# A helical minibinder against a putative pterin-4-alpha-carbinolamine dehydratase

The binder covers a surface that runs from a helical patch, across exposed strands, to loops bearing acidic residues. That surface belongs to a putative pterin-4-alpha-carbinolamine dehydratase from Pseudohongiella nitratireducens. All structures and outcomes here come from computation, and none is a measured result.

Target sequence: MSEEPAKSELLAAQSCQPCRRDSKPLNQKELPAWLEKLPDWLVTHHEGVPRLQREFPFEDFTQGVAFADQLAALADENDHHPELLISWGCVSVRWWTHSINGLHANDFIMAAKTDLLFAS

Starting binder, 63 residues: NDDDIKMLKKMEKMLEKMQQMIMKIRREYDLSKKDYRKLAKMYRKLRRALNELQIYIMKAEGD

The predicted pose of the binder on its target:
């Protein structure tokens, strides 16, 4: 039961791949396998566009800003960037791929890396 | 089915409102760290449940 690394940890170890402009978003048949690896994340929609979203709690505003700064560095390192909303005690993180107007494997890889960053 | 999808989107929006309410309560009442952690833990359980429902409905639609 507890001898295997978490599915999110295995996902986080993967490297983002360049997303081609003609790539298709992950579809409804593909999404379950990815989403199962990320139990704290939801697919949410904004103007019809699906996004992978999680809220991270913090004890104050300064701790949230510090987390967002670390996440920004991670995003630059992987050349894939989230949308962030920083509020007192909470940072909301949204991953999606603008060029395909939807979700790509990279969004799930980055979400897993975000989880590890938060846990560290 | 379409009714299940509509319900999931409704639950998605309700969780967004709950998060907004939790942040408002925390700010207005200056909750202790312990009380905020309790609220955050409750919210996380609800998000995990909705994740499982999303996966279930996505699999059912893939048939």
């Amino acid at each position: 039961m507890s001898e295997e690394p978490a599915k999110s940890e295995l996902l986080a170890a993967q490297s983002c791949q360049p997303c081609r402009r003609d790539s298709k978003p992950l579809n409804q048949k593909e999404l379950p396998a990815w989403l199962e690896k990320l139990p704290d994340w939801l697919v949410t929609h904004h103007e019809g566009v699906p996004r992978l979203q999680r809220e991270f709690p913090f004890e104050d505003f300064t701790q949230g800003v510090a987390f967002a700064d670390q996440l920004a560095a991670l995003a630059d390192e992987n050349d894939h960037h989230p949308e962030l909303l920083i509020s007192w005690g909470c940072v909301s993180v949204r991953w999606w791929t603008h060029s395909i107007n939807g979700l790509h494997a990279n969004d799930f890889i980055m979400a897993a890396k975000t989880d590890l960053l938060f846990a560290s | 089915n379409d009714d299940d999808i509509k319900m999931l989107k409704k639950m998605e929006k309700m969780l967004e409102k709950m998060q907004q309410m939790i942040m408002k309560i925390r700010r207005e009442y200056d909750l202790s760290k312990k009380d905020y952690r309790k609220l955050a833990k409750m919210y996380r359980k609800l998000r995990r449940a909705l994740n499982e429902l999303q996966i279930y409905i996505m699999k059912a639609e893939g048939d």

The binder has two helices, and the second makes most of the contacts. Its C-terminal end lies on the target's Leu31, Pro32 and Leu35, its middle crosses the target's Leu42 and Val43, and its arginines reach the target's Asp40 and Glu55. Each design is made from, and compared with, the working design: the best so far, initially the starting binder.

## The helical patch and the neighbouring strand

Note on E12D with M58E: predicted binding goes down sharply. In the working design, binder Glu12 touches target Thr44, and binder Met58 rests on the target's Leu31, Pro32, Leu35 and Val43. The variant cannot be placed reliably on the target. A carboxylate in that nonpolar patch is the likelier cause, though the edits are not tested separately.

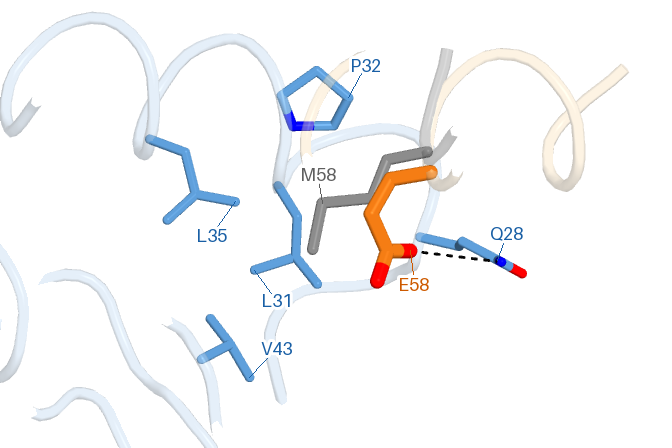
M58E near target Leu31, Pro32, Leu35 and Val43, with the old side chain gray, the new one orange and target residues blue. In every panel, a dashed line is a polar contact in that particular model; some don't hold up in repeat predictions, and the text doesn't count them.

Following Q54V, the binder is expected to bind less tightly. Binder Gln54 lies against target Leu42 and Val43 and hydrogen-bonds to the Val43 backbone. Valine is short, cannot make that bond and only grazes target Leu35, which probably accounts for the decline. Binder Met58 also loses touch with target Val43.

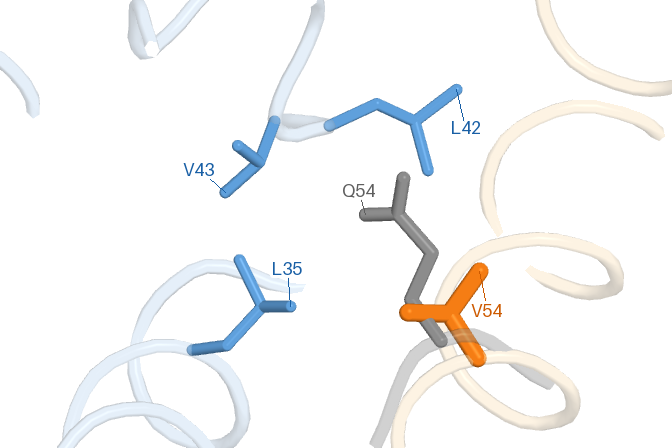
Q54V with target Leu35, Leu42 and Val43.

With Q54Y and K59N, predicted target engagement is reduced. Binder Tyr54 packs against target Leu35 and Val43 but lacks the backbone bond. Binder Asn59 still touches target Pro32 but gives up the lysine's salt bridge to target Glu36. Binder Met58 also leaves much of its hydrophobic patch, perhaps crowded by the ring. Either edit could contribute.

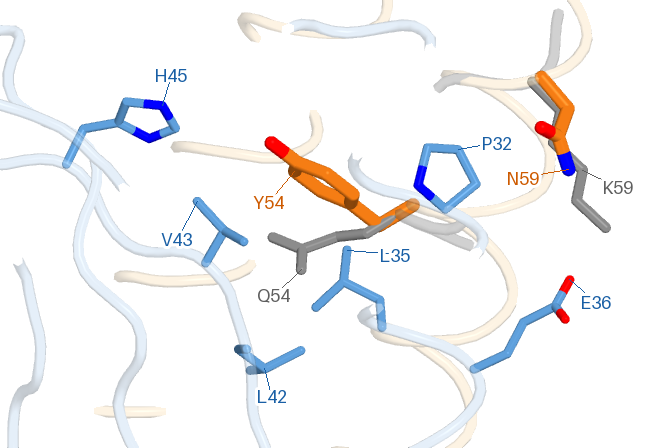
Q54Y and K59N with target Pro32, Leu35, Glu36, Leu42 and Val43.

## Along the second helix, from target Asp40 to Leu35

Note on R44Q with R47Y: predicted binding stays about level, so the working design stands. Binder Gln44 replaces a salt bridge to target Asp40 with hydrogen bonds and removes a positive charge from beside target Arg54. Binder Tyr47 loses the arginine's salt bridge to target Glu55 but spreads over the target's Asp40, Trp41, Leu42, Arg54 and Glu55. The new contacts may offset the lost ion pairs.

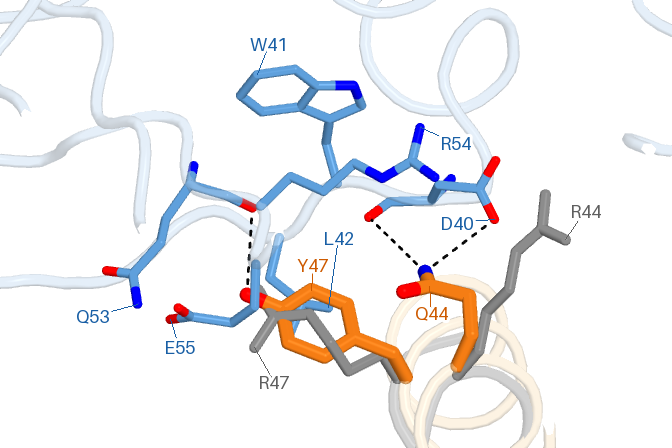
R44Q and R47Y with target Asp40, Trp41, Leu42, Arg54 and Glu55.

Following I55H, the binder is predicted to bind far less tightly. Binder Ile55 sits against target Leu35 and Glu36, and with histidine the model finds no dependable binding arrangement. A flat, polar ring seems a poor substitute for an aliphatic side chain here.

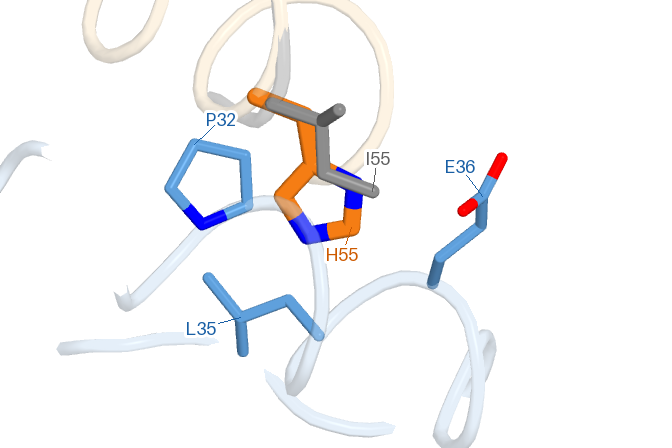
I55H with target Pro32, Leu35 and Glu36.

The computed effect of A40H with R48A is weaker engagement. Binder His40 reaches target Pro57, where alanine had no steady contact. Binder Arg48, however, had packed against target Pro39 and Asp40 and formed a salt bridge with the latter, while Ala48 merely brushes Pro39. Losing the arginine is a plausible cause, but the pair leaves this unproven.

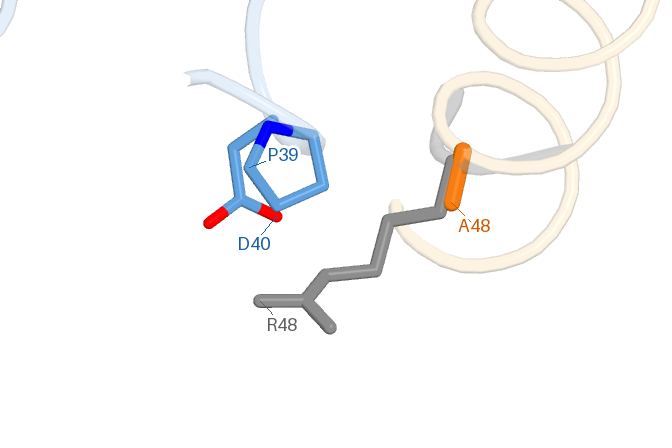
R48A with target Pro39 and Asp40.

Note on I55P: predicted binding falls steeply. No reliable complex emerges to replace the packing of binder Ile55 on target Leu35 and Glu36. Proline lacks a backbone amide hydrogen and tends to kink helices, so it may also disturb the binder's neighbouring contact residues.

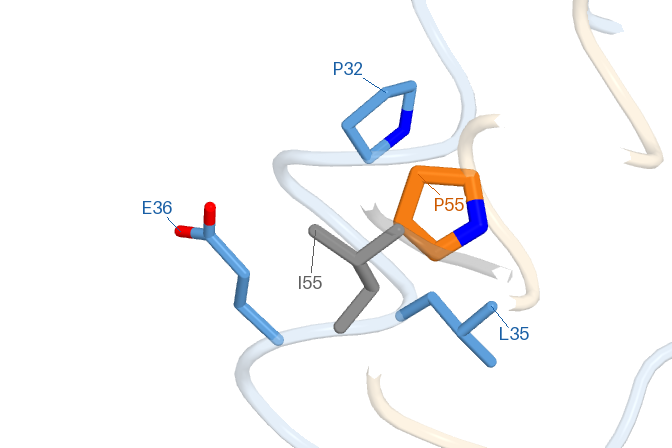
I55P, laid onto the earlier design's pose, with target Pro32, Leu35 and Glu36.

Following R47F, the binder is expected to bind about as tightly as the working design, and the edit is not kept. Binder Phe47 gives up the arginine's salt bridge to target Glu55 and its hydrogen bond to the target Gln53 backbone, but packs against target Asp40, Trp41 and Leu42. As with tyrosine, a ring's broad surface appears to compensate.

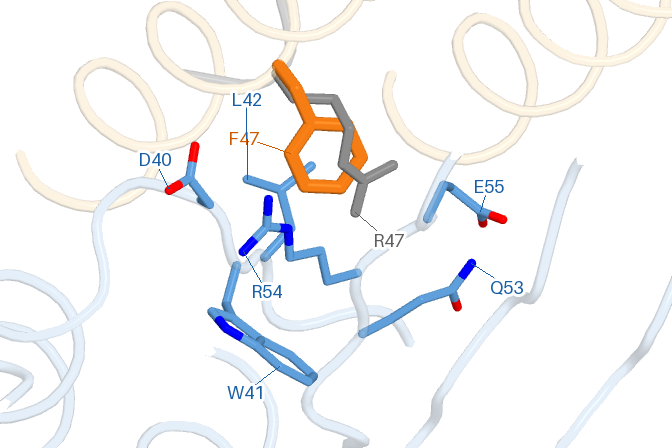
R47F with target Asp40, Trp41, Leu42, Gln53 and Glu55.

## The binder's C-terminal end and positions away from the target

With G62A, predicted engagement is improved, and this becomes the working design. Binder Gly62 hardly reaches target Lys29, whereas alanine's methyl group packs against it. Alanine also favors a helix more than glycine does and may steady the binder's end. Contacts shift elsewhere too, including a new salt bridge from binder Arg47 to target Asp40.

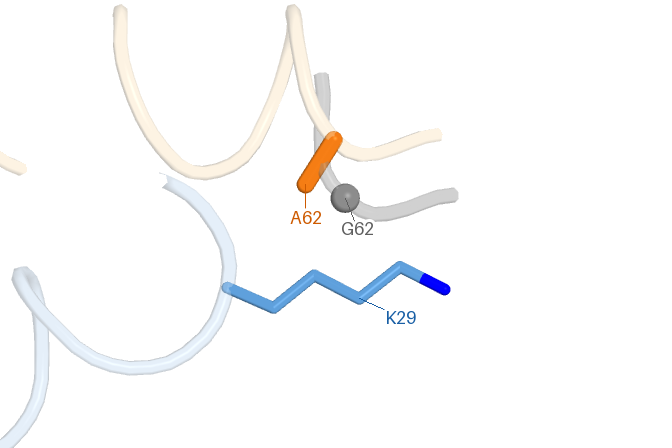
G62A with target Lys29.

Note on Q20R with Y56R: predicted binding goes up, and both edits join the working design. Neither binder position contacts the target steadily before or after, so contacts do not explain the gain. Added positive charge might suit this acidic surface at longer range, but neither edit can be credited alone.

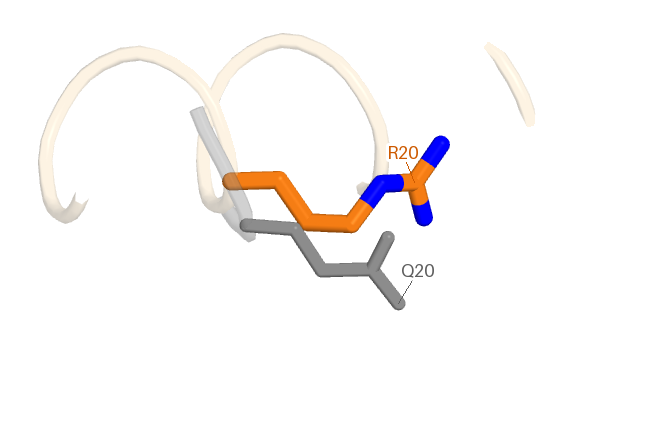
Q20R, with no target residue close enough to be drawn.

Following I55V and M58Q, the binder is predicted to bind less tightly. Binder Val55 keeps the isoleucine's contacts with target Leu35 and Glu36. Binder Gln58 still touches target Leu31 and Pro32 but loses the methionine's hold on Leu35 and Val43. This points toward poorer hydrophobic coverage at position 58, although the smaller valine may share the blame.

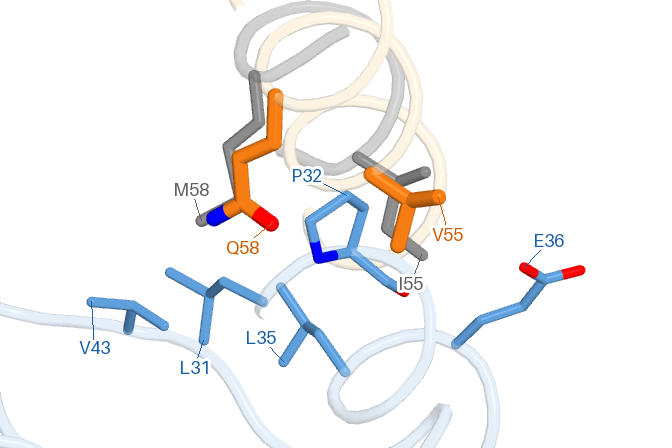
I55V and M58Q with target Leu31, Pro32, Leu35, Glu36 and Val43.

## The loop around target Glu59 and the adjoining strands

The computed effect of Y36F on engagement is a large reduction. Binder Tyr36 only skims target Glu59, while phenylalanine packs against target Pro57 and Phe58. Elsewhere, binder Arg26 changes its contacts and binder Arg47 loses its salt bridge to target Asp40. These shifts do not readily explain so large a fall, but the edit removes only a hydroxyl, suggesting that this group matters.

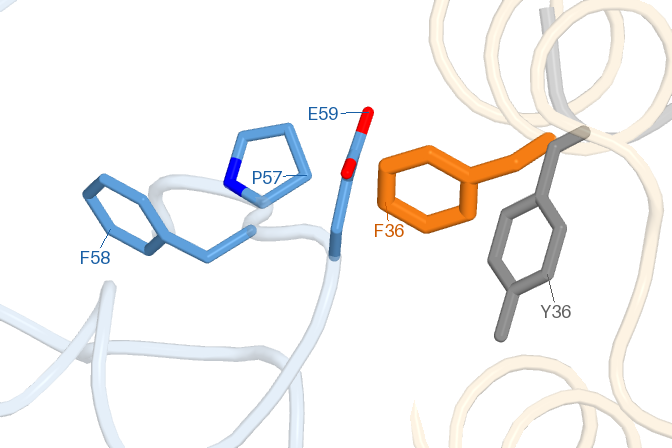
Y36F with target Pro57, Phe58 and Glu59.

Note on Y43S: predicted binding rises, and the edit is carried forward. Binder Tyr43 hydrogen-bonds to target Glu55, whereas serine has no steady target contact. New contacts form nearby: binder Tyr36 hydrogen-bonds to the target Gly89 backbone, binder Arg37 pairs with target Glu59, and binder Ala40 packs against target Pro57. Removing the bulky ring may let this end of the helix settle closer.

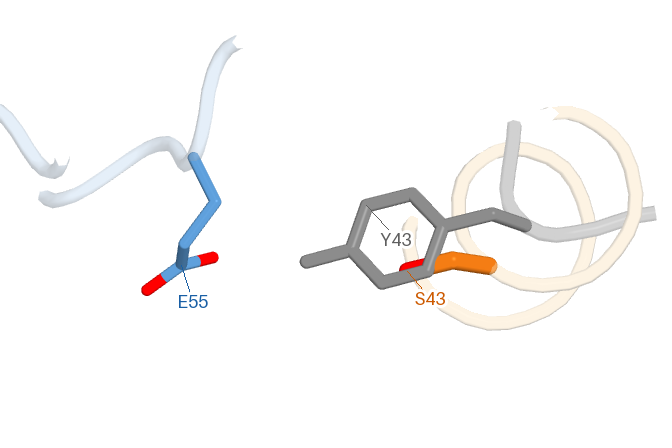
Y43S with target Glu55.

Following R37F and A40M, the binder is expected to bind much as before, and neither edit is kept. Binder Phe37 trades the salt bridge to target Glu59 for packing against Phe58 and Glu59. Binder Met40 touches target Pro57, as alanine does. The exchange appears roughly even.

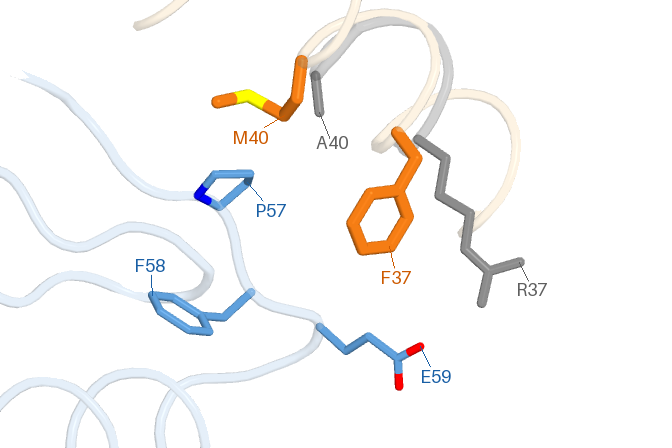
R37F and A40M with target Pro57, Phe58 and Glu59.

With K41E and L53V, predicted engagement is comparable to the working design, which stays in place. Neither binder position has a steady target contact in either form, consistent with the lack of effect. The charge reversal also cautions against reading the earlier arginine gain as a simple matter of net charge.

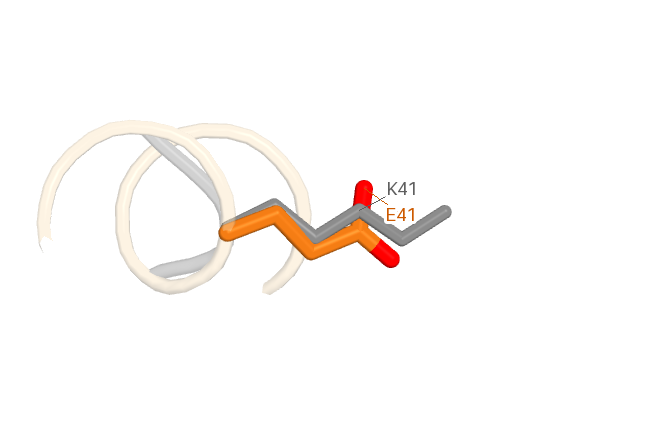
K41E, with no target residue close enough to be drawn.

Note on A40M alone: predicted binding holds steady, and alanine is retained. Both binder side chains pack against target Pro57, so the extra length finds no new partner. Elsewhere, binder Arg26 gains a hydrogen bond to the target Trp88 backbone, while binder Met23 loses contact with target Glu55 and Cys90.

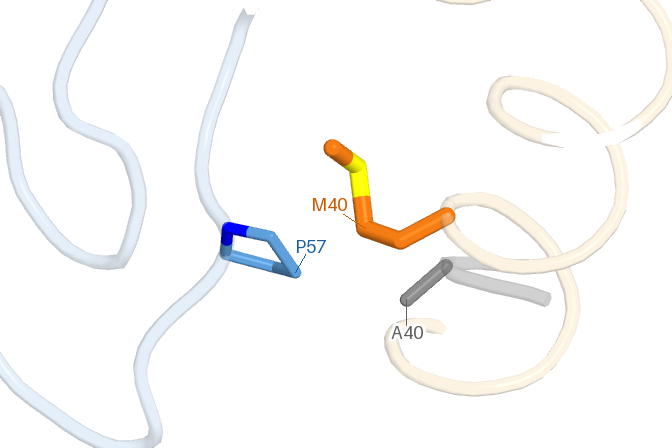
A40M with target Pro57.

Following Q54M, the binder is predicted to bind far less tightly. Binder Met54 preserves the packing on target Leu42 and Val43 and adds Leu35, but cannot make glutamine's hydrogen bond to the Val43 backbone. Valine and tyrosine also lack this bond, which suggests that nonpolar contact cannot replace it. Binder Arg47 loses its bond to the target Asp40 backbone as well.

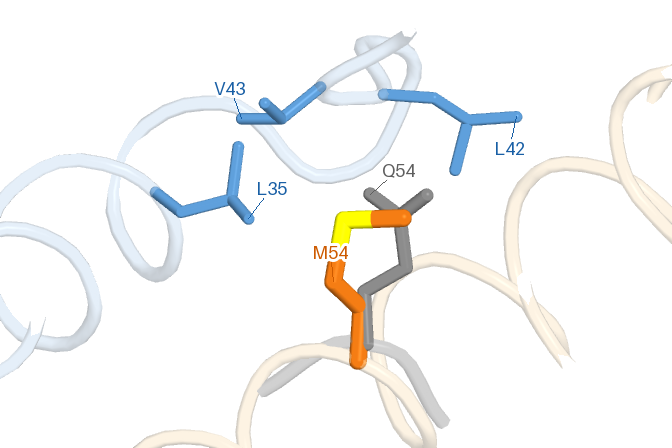
Q54M with target Leu35, Leu42 and Val43.

The computed effect of M23R on engagement is about neutral, and the edit is not adopted. Binder Met23 packs against target Glu55 and Cys90. Arginine adds a salt bridge to Glu55 but loses Cys90, and the two changes may cancel.

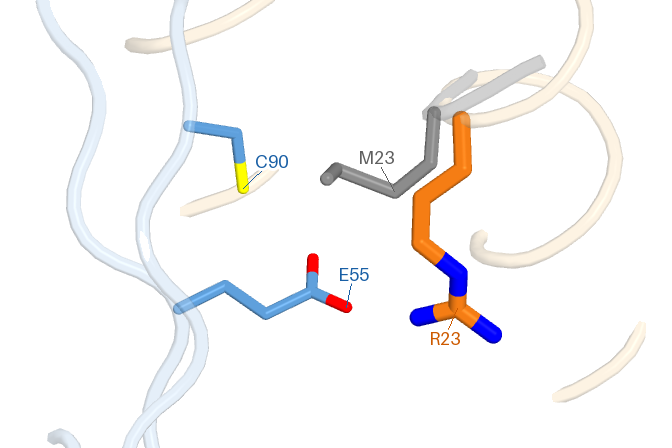
M23R with target Glu55 and Cys90.

## The whole interface

The best design overall carries Q20R, Y43S, Y56R and G62A. It has a confidently modelled interface and is predicted to bind far better than the starting binder.

Final binder: NDDDIKMLKKMEKMLEKMQRMIMKIRREYDLSKKDYRKLAKMSRKLRRALNELQIRIMKAEAD

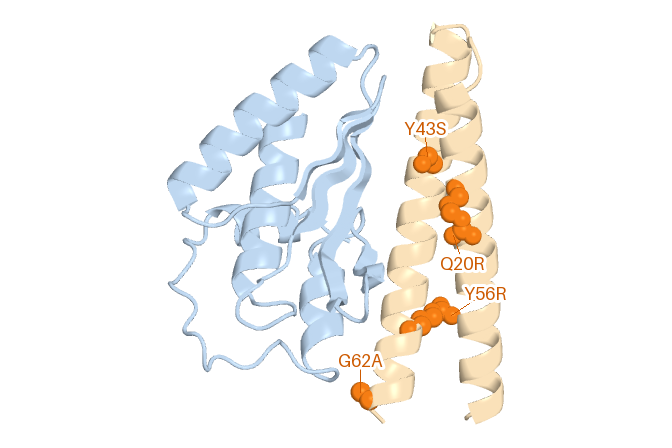
The final complex, with the target pale blue, the binder pale orange and side chains that differ from the start as orange spheres.

## What this target wants from a binder

The predictions favor a helix with aliphatic side chains over the target's helical patch: binder Ile55 on target Leu35, and binder Met58 across target Leu31, Pro32, Leu35 and Val43. Alanine is preferred to glycine at binder position 62, against target Lys29.

They also favor polar groups that reach the target's backbone. Binder Gln54 bonds to target Val43, and in the final model binder Tyr36 bonds to target Phe58 and Gly89. Binder Asn51 bonds to target Leu35, Leu38 and Trp41, though no design tests it.

Binder Arg48 and Lys59, paired with target Asp40 and Glu36, look worth keeping, but each is changed only alongside another edit. Binder position 47 accepts arginine or an aromatic ring, position 40 alanine or methionine, and position 23 methionine or arginine. At position 43, serine is favored over tyrosine despite the lost hydrogen bond.

The predictions argue against losing the amide at binder position 54 or the hydroxyl at 36, against histidine or proline at 55 and, less certainly, against polar or acidic side chains at 58.